# Interface substitutions in a minibinder against an anti-sigma regulatory factor

The target is an anti-sigma regulatory factor (Ser/Thr protein kinase) from Streptosporangium saharense: MAELAFCLPDLPDVRDFAEAHAVQGGMTRERLADFLVAVNEVATNAVTHGHPTAKAVMRIWCVGRTLVVEVHDEGHWDPETPPGETPPAPFATSGMGLWVARMVSSDIRFETGAAGTFITMFFKV

The starting design is a 76-residue helical minibinder: SKRDEMREQLVQFRGELTDPDLRDAVDEVIDAVDRGSDNLRAIVLRFFDNSDTRSDDMFDVLRFLKIIAIMERQLQ

Predicted starting complex, target first:
């Protein structure tokens, strides 16, 4: 398992970290663009929870041929409206990042509680 | 119409860009939508292949790819 702590100015480093581990795990160039779209949206979401100094941690590991990416931040979600399951409005592109992350990953899960929010994405490699 | 709404989204995104090559690529996508082309993703992927993962340009490229993914699902 590899880990990177980050805040908003570190987003270029987050993309580089995620790319390196996806390639190391065997992800094809075909899938890499969609993977980085998902990472960019989830990481950006984690560090823009109302404050420019919001902090998050990304963790990456493999289970068999599945790359697992976990993003942990200190915000939380309304459990009755899971993120990314419903588009905000037809043809609206703002606020649709987690919906796109759900579309391009094999699975996405989230948990929220006293320790903050964990978003976990699963990608076949 | 769906095509008119997609054009409006693309024009709004174009207004957020400073890179003239990316702005031209948005115009190319608008034209491709008008022609009914299903090759929208390829227009943007050339920028992905040629951009530094760490760059501000890559941030804009990834946002563009997000928009394409949404539009392709809506053009089915």
């Amino acid at each position: 398992m590899a880990e990177l702590a980050f805040c908003l100015p570190d987003l270029p480093d987050v993309r580089d970290f995620a790319e390196a581990h996806a390639v190391q795990g065997g992800m094809t160039r075909e899938r890499l663009a969609d993977f980085l779209v998902a990472v960019n949206e989830v990481a950006t979401n984690a560090v823009t929870h109302g404050h420019p100094t919001a902090k998050a941690v990304m963790r990456i590991w493999c289970v068999g041929r599945t790359l697992v990416v976990e993003v942990h931040d200190e915000g939380h979600w309304d459990p009755e409206t899971p993120p990314g399951e419903t588009p905000p409005a037809p043809f609206a592109t703002s606020g649709m990042g987690l919906w796109v992350a759900r579309m391009v990953s094999s699975d996405i899960r989230f948990e929220t509680g006293a320790a903050g929010t964990f978003i976990t994405m699963f990608f076949k490699v | 119409s769906k095509r008119d709404e997609m054009r409006e989204q693309l024009v709004q995104f174009r207004g957020e860009l400073t890179d003239p090559d990316l702005r031209d690529a948005v115009d190319e996508v608008i034209d491709a939508v008008d022609r009914g082309s299903d090759n929208l993703r390829a227009i943007v992927l050339r920028f992905f292949d040629n951009s530094d993962t760490r760059s501000d340009d890559m941030f804009d490229v990834l946002r563009f790819l997000k928009i394409i993914a949404i539009m392709e699902r809506q053009l089915q």

The target site has a charged edge (Asp13, Arg15, Asp16, Glu19), a helix from Arg29 to Glu41 that exposes Leu32, Ala33, Leu36 and Val37, and a hydrophobic patch around Phe91, Met96 and Trp99. Binder helices 3 and 4 lie against the target helix, the loop between them meets the charged edge, and helices 1 and 4 reach the patch. All structures and binding outcomes here are computer predictions, not measurements.

Substitutions are always in the binder. Each mutant is compared with its parent sequence, the best design up to that point.

## The central target helix and its flanks

Gln9→Ala/Phe48→Tyr/Lys66→Ala alters a glutamine against target Phe91, a ring on target Leu32, Ala33 and Leu36, and a lysine salt-bridged to target Glu41. Relative to the parent sequence, it seems to strongly favor predicted complex formation, and it is carried forward. The binder shifts, and Tyr48 keeps the hydrophobic contacts while reaching target Arg29 and hydrogen-bonding to target Glu19. Ala66 gives up the salt bridge. Tyrosine plausibly suits a greasy surface with a polar rim, though its contribution is not isolated.

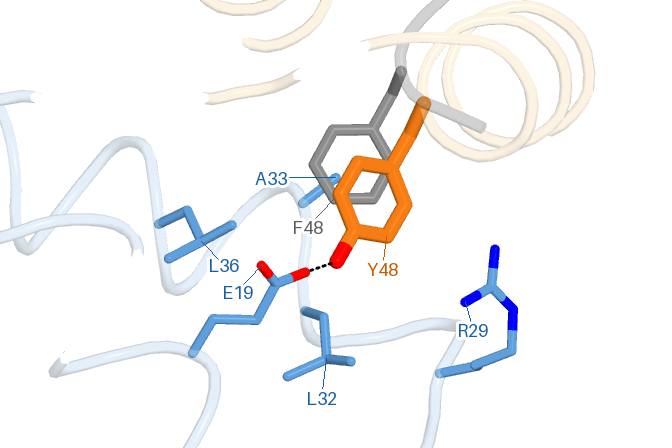
Phe48→Tyr, with the old side chain in gray, the new one in orange, and target Glu19, Arg29, Leu32, Ala33 and Leu36 in blue. These views use one predicted model apiece and draw its polar contacts as dashes; the text goes by what most predictions agree on, which may be fewer bonds.

In Thr53→Val/Phe59→Asp/Ala69→Lys, the threonine has a backbone hydrogen bond to target Arg15, the phenylalanine covers target Arg15, Leu36, Val37 and Asn40, and the alanine has no stable partner. With these in place, the binder roughly matches the parent sequence in the prediction, so the parent stays. In a shifted pose, Asp59 only hydrogen-bonds to target Asn40, Val53 adds packing, and Lys69 pairs with target Asp34. Gains and losses may cancel.

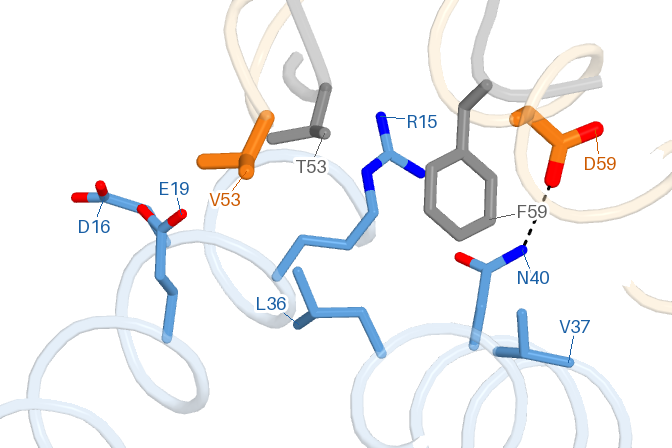
Thr53→Val/Phe59→Asp near target Arg15, Glu19, Leu36 and Asn40.

Met6→Phe/Arg54→Ala/Ile70→Val replaces a methionine on target Phe91, an arginine bridging target Asp13 and Asp16, and an isoleucine against target Asp34, Trp99 and Val104. Under these substitutions, predicted binding is far worse. No reliable pose emerges, but losing the arginine's charge pairing is one plausible cause.

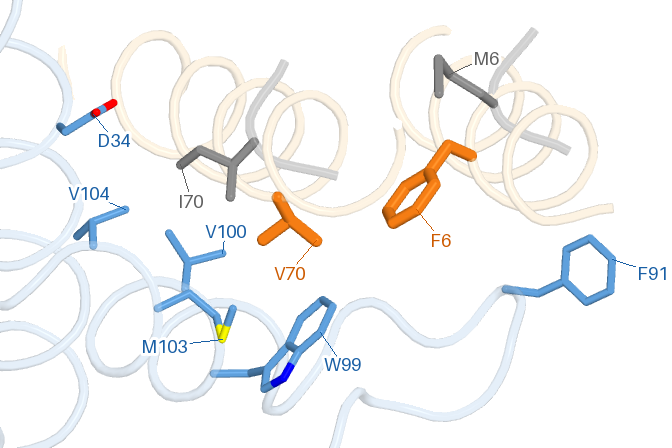
Ile70→Val/Met6→Phe near target Asp34, Phe91, Trp99 and Val104.

## The binder loop and helix 4

Glu8→Ala/Asp24→Ala/Thr53→Val changes two acids without lasting target contacts and the threonine whose backbone hydrogen bond involves target Arg15. Relative to the parent sequence, it seems to favor complex formation in the model, and it becomes the new parent. Val53 retains that bond and nestles against target Arg15, Glu19 and Leu36. A methyl in place of the hydroxyl probably suits the nonpolar parts of those side chains. Removing two negative charges may also help near an acidic site.

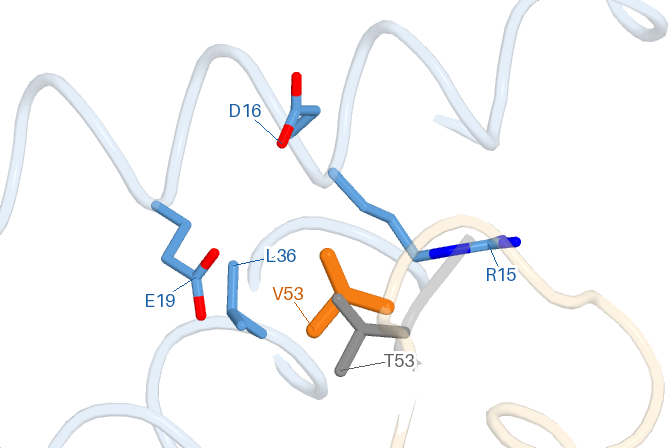
Thr53→Val beside target Arg15, Asp16, Glu19 and Leu36.

Leu62→Ile/Phe64→Leu/Ile68→Val involves a leucine grazing target Ala33, a phenylalanine with no regular target partner, and an isoleucine on target Phe91. With these in place, the binder is predicted to fall far short of the parent sequence. It has no dependable pose, so contacts cannot explain why such conservative changes cost so much.

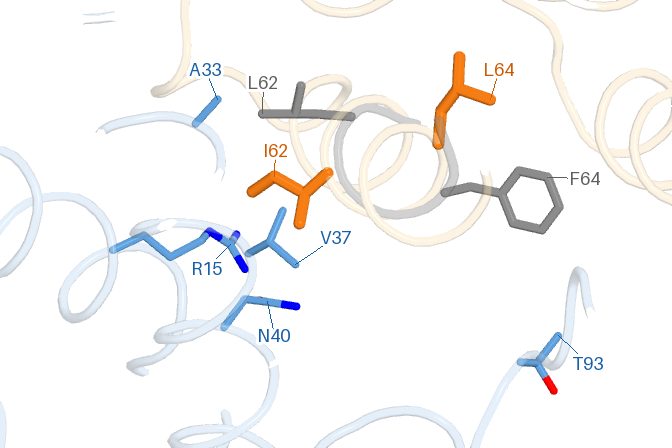
Leu62→Ile/Phe64→Leu with target Ala33, Val37 and Asn40.

Lys2→Ala/Ser55→Glu/Phe59→Tyr alters a lysine on target Pro90, a serine brushing target Arg15, and the ring over target Leu36 and Val37. Modelled binding is much worse, and the placement is uncertain. The added hydroxyl may fit poorly, or the target's acidic edge may repel Glu55.

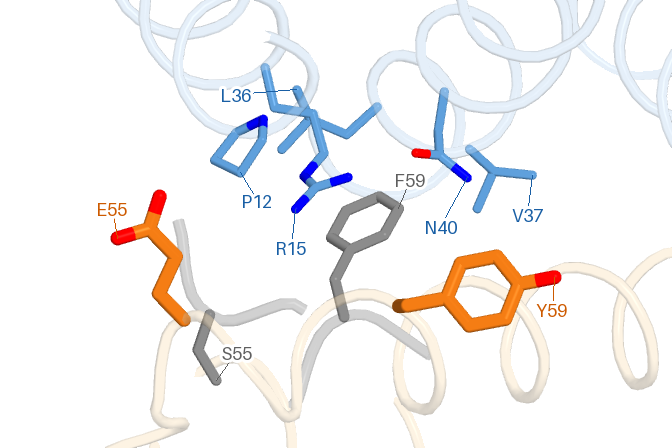
Phe59→Tyr/Ser55→Glu near target Arg15, Leu36, Val37 and Asn40.

In Leu45→Lys/Arg54→His/Ala66→Leu, the original leucine rests on target Glu30, the arginine pairs with target Asp13, and the alanine skims target Asp34 and Val37. Relative to the parent sequence, the set seems to strongly disfavor predicted complex formation. His54 hydrogen-bonds to target Asp16 but makes no salt bridge, and binder Val53 loses target Arg15. A shorter, mostly neutral histidine probably anchors the loop less well, and extra packing along helix 4 does not compensate.

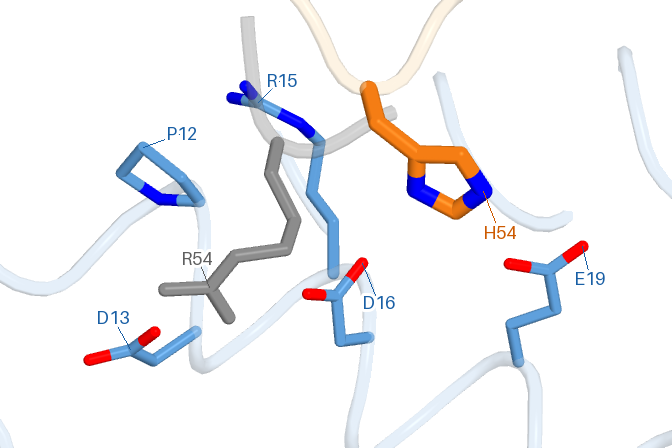
Arg54→His beside target Asp13, Arg15 and Asp16.

Asp56→Glu/Phe59→Met/Arg73→Glu changes an aspartate paired with target Arg15, the ring spanning target Arg15, Leu36, Val37 and Asn40, and an arginine paired with target Asp34. In the model, this binder greatly underperforms the parent sequence. The pose moves, both salt bridges disappear, and Met59 touches only target Asn40. Glu56 keeps its charge yet finds no partner, suggesting that length matters too.

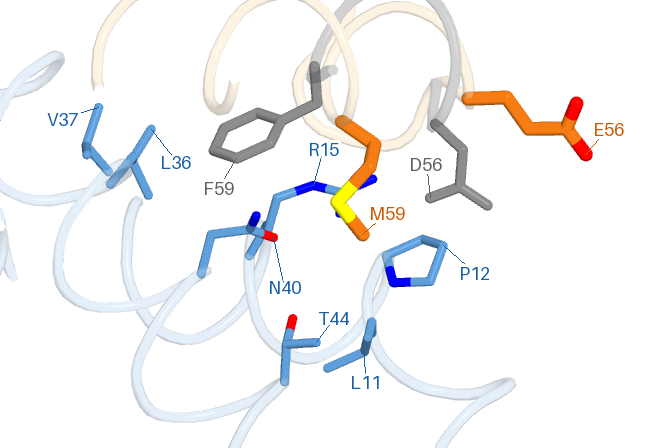
Phe59→Met/Asp56→Glu near target Arg15, Leu36, Val37 and Asn40.

## Binder helix 3 and the adjoining loop

Tyr48→Phe/Val53→Pro/Met71→Ile replaces the tyrosine bonded to target Glu19, the valine on target Arg15, Glu19 and Leu36, and a methionine among target Pro90, Phe91, Met96 and Trp99. Under these substitutions, computed binding is far worse. The binder repositions, with Pro53 retaining the backbone bond to target Arg15. Phe48 cannot bond to target Glu19, and Ile71 leaves the hydrophobic patch, perhaps for lack of reach.

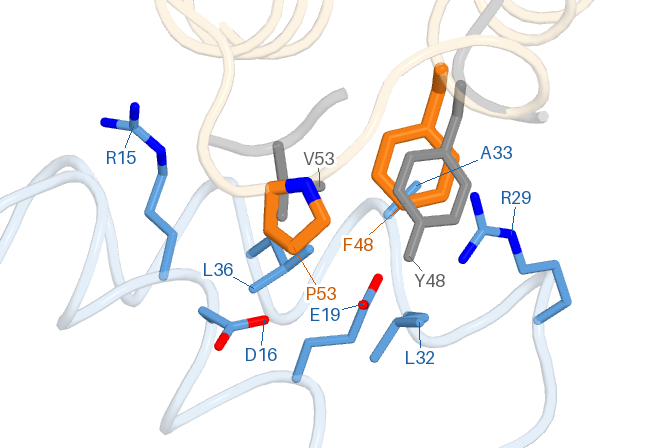
Tyr48→Phe/Val53→Pro with target Arg15, Glu19, Arg29 and Leu36.

Glu5→Lys/Arg41→Lys/Ile68→Thr alters two residues against target Phe91 and an arginine holding both the backbone and carboxylate of target Glu30. Relative to the parent sequence, it seems to disfavor modelled complex formation. Lys41 keeps the backbone bond without the salt bridge, while Lys5 leaves target Phe91 and Thr68 scarcely reaches it. Either loss could contribute.

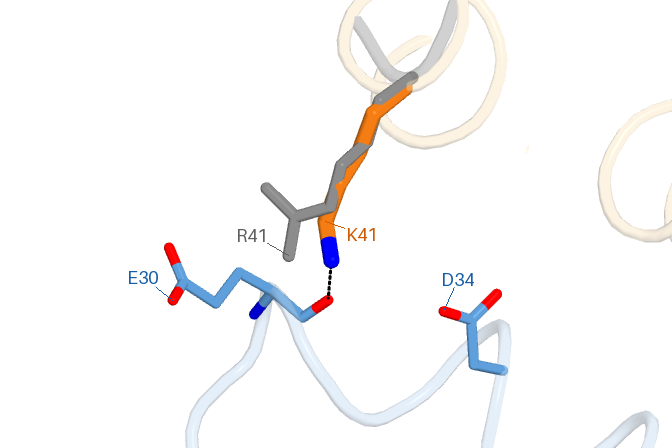
Arg41→Lys beside target Glu30 and Asp34.

Glu5→Gln/Tyr48→Phe/Val53→Pro changes residues touching target Phe91, Glu19 and Arg15, respectively. With these in place, the binder is expected to trail the parent sequence by a wide margin. Gln5 stays on target Phe91, but the pose moves and the hydrogen bond to target Glu19 is lost. Two mutants now share Phe48, Pro53 and a large decline, which implicates the pair without separating them.

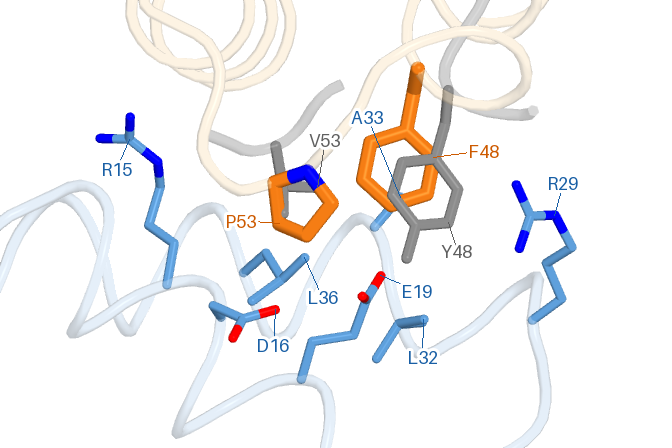
Tyr48→Phe/Val53→Pro near target Arg15, Glu19, Leu32 and Leu36.

In Val53→Asp/Leu62→Phe/Arg73→Asn, the valine lies against target Arg15, Glu19 and Leu36, the leucine just reaches target Ala33, and the arginine pairs with target Asp34. Predicted binding is much worse. Phe62 settles on target Ala33 and Val37, but Asp53 and Asn73 disengage, and binder Tyr48 loses much of its packing. Repulsion between Asp53 and the nearby target acids is a reasonable explanation.

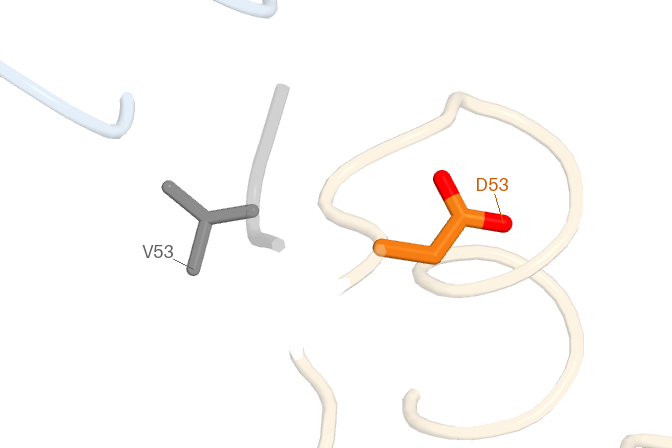
Val53→Asp, with the parent binder overlaid on the new pose and no target residue near enough to draw.

Met6→Gln/Tyr48→Phe/Phe59→Asp replaces the methionine on target Phe91 and both rings beside target Leu36. Relative to the parent sequence, it seems to sharply disfavor predicted complex formation. No trustworthy pose results. Two hydrophobic contact residues turn polar as the tyrosine hydroxyl goes, which may remove too much support at once.

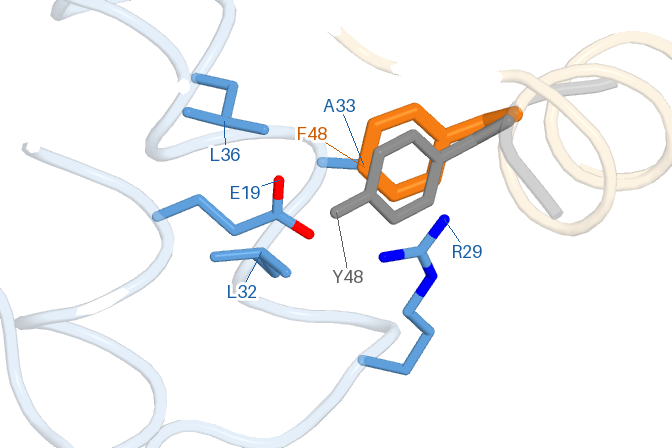
Tyr48→Phe with target Glu19, Arg29, Leu32, Ala33 and Leu36.

Leu45→Ile/Asp56→Tyr/Phe59→Lys alters the leucine on target Glu30 and two partners of target Arg15. With these in place, the modelled binder does far worse than the parent sequence and cannot be placed with confidence. Removing an acid and adding a positive charge beside that arginine probably trades attraction for repulsion.

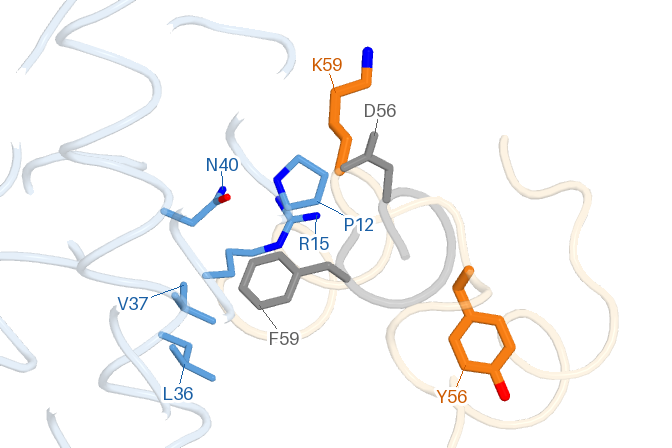
Phe59→Lys/Asp56→Tyr overlaid on the parent pose, near target Arg15, Leu36, Val37 and Asn40.

Tyr48→Trp/Ala66→Leu/Ile70→Glu changes the tyrosine bonded to target Glu19, the alanine skimming target Val37, and an isoleucine on target Asp34. Under this set, computed binding is worse. Trp48 keeps the hydrophobic contacts but bonds to the backbone of target Arg29 instead, and binder Val53 loses target Arg15. Glu70 lies against target Trp99 and Met103, likely a poor setting for a charge.

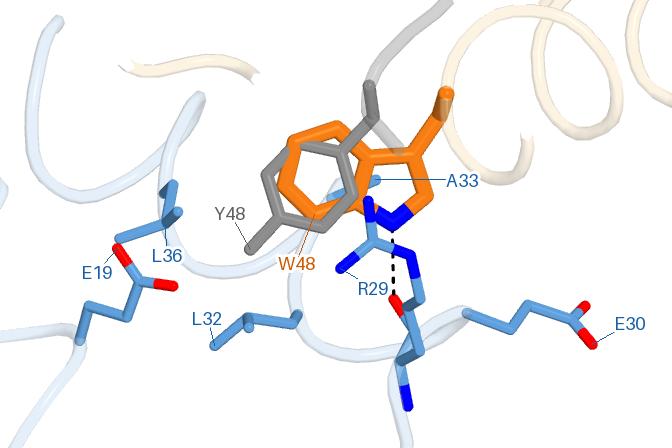
Tyr48→Trp among target Glu19, Arg29, Leu32, Ala33 and Leu36.

## The target's Phe91 patch and charged edge

Glu5→Ile/Ala9→Met/Asp49→Lys replaces two neighbors of target Phe91 and an aspartate paired with target Arg29. Relative to the parent sequence, it seems to heavily disfavor complex formation in the prediction. The pose is unresolved, but Met9 may crowd target Phe91, and Lys49 may repel target Arg29.

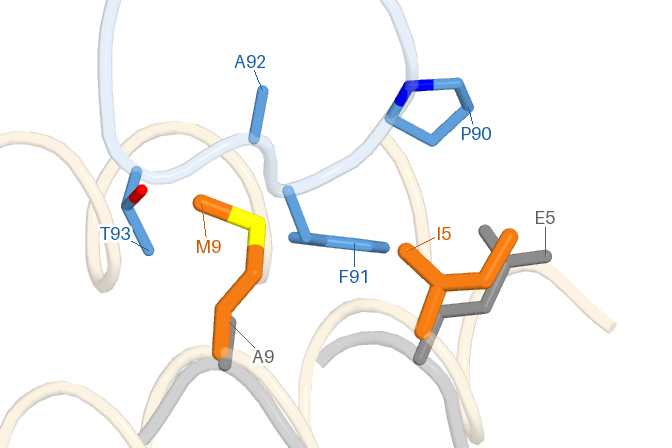
Glu5→Ile/Ala9→Met overlaid on the parent pose, beside target Pro90, Phe91, Ala92 and Thr93.

Met6→Val/Arg54→Tyr/Asp56→Trp alters the methionine on target Phe91 and the residues salt-bridged to target Asp13 and Arg15. With these in place, the binder is predicted to greatly underperform the parent sequence. No convincing complex forms, perhaps because aromatic rings cannot replace the charge pairs.

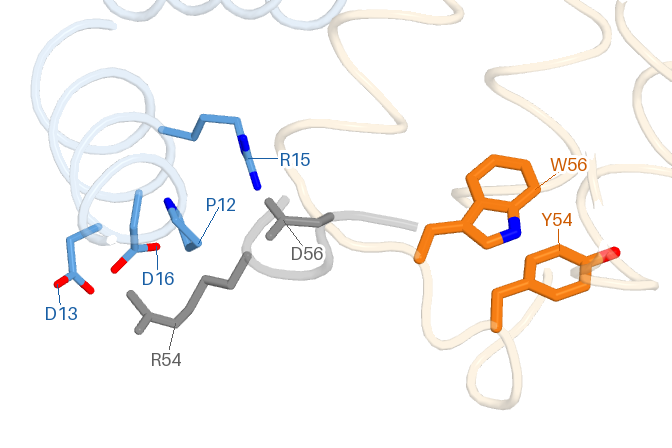
Arg54→Tyr/Asp56→Trp overlaid on the parent pose, near target Pro12, Asp13, Arg15 and Asp16.

Arg54→Gln/Leu62→Ser/Phe64→Arg changes the arginine paired with target Asp13 and two hydrophobic residues with little or no target contact. Expected binding is far worse, with no well-defined pose. Glutamine lacks the charge, and the polar replacements might disturb the binder's own packing.

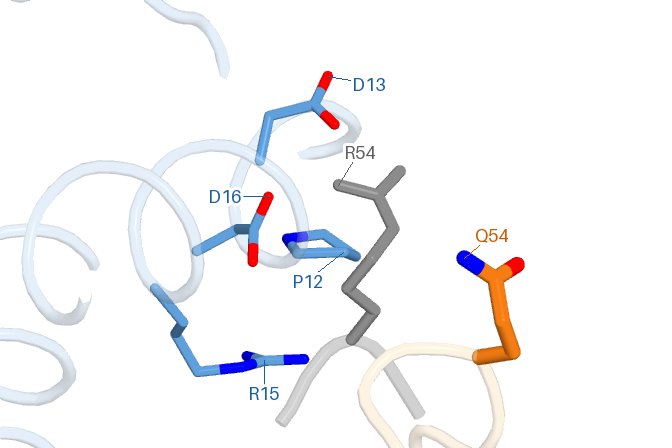
Arg54→Gln overlaid on the parent pose, beside target Pro12, Asp13, Arg15 and Asp16.

## The whole interface

The best design carries Glu8→Ala/Gln9→Ala/Asp24→Ala/Phe48→Tyr/Thr53→Val/Lys66→Ala and is predicted to bind far better than the start: SKRDEMRAALVQFRGELTDPDLRAAVDEVIDAVDRGSDNLRAIVLRFYDNSDVRSDDMFDVLRFLAIIAIMERQLQ

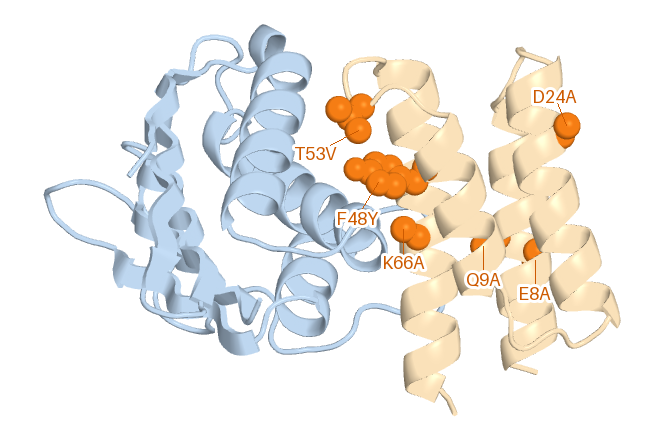
The final complex, with the target in pale blue, the binder in pale orange, and side chains that differ from the start as orange spheres.

Because substitutions come in groups, preferences at single positions are inferences. On the central target helix, the predictions favor two binder rings: Tyr48, whose hydroxyl also reaches target Glu19, and Phe59. Aspartate at 59 is tolerated in only one mutant, alongside new contacts elsewhere. In the loop they favor a small hydrophobic Val53. Around target Phe91 they favor mostly nonpolar packing from binder Met6, a compact Ala9, Ile68 and a long, flexible Met71.

At the margins, the predictions favor complementary charges: binder Arg41, Asp49, Arg54, Asp56 and Arg73 opposite target Glu30, Arg29, Asp13, Arg15 and Asp34, respectively. They disfavor combinations that break these pairs, replace binder Tyr48, or put aspartate or proline at binder position 53. They also argue for keeping binder Leu62 and Phe64, since every mutant altering either fares far worse despite their sparse target contact.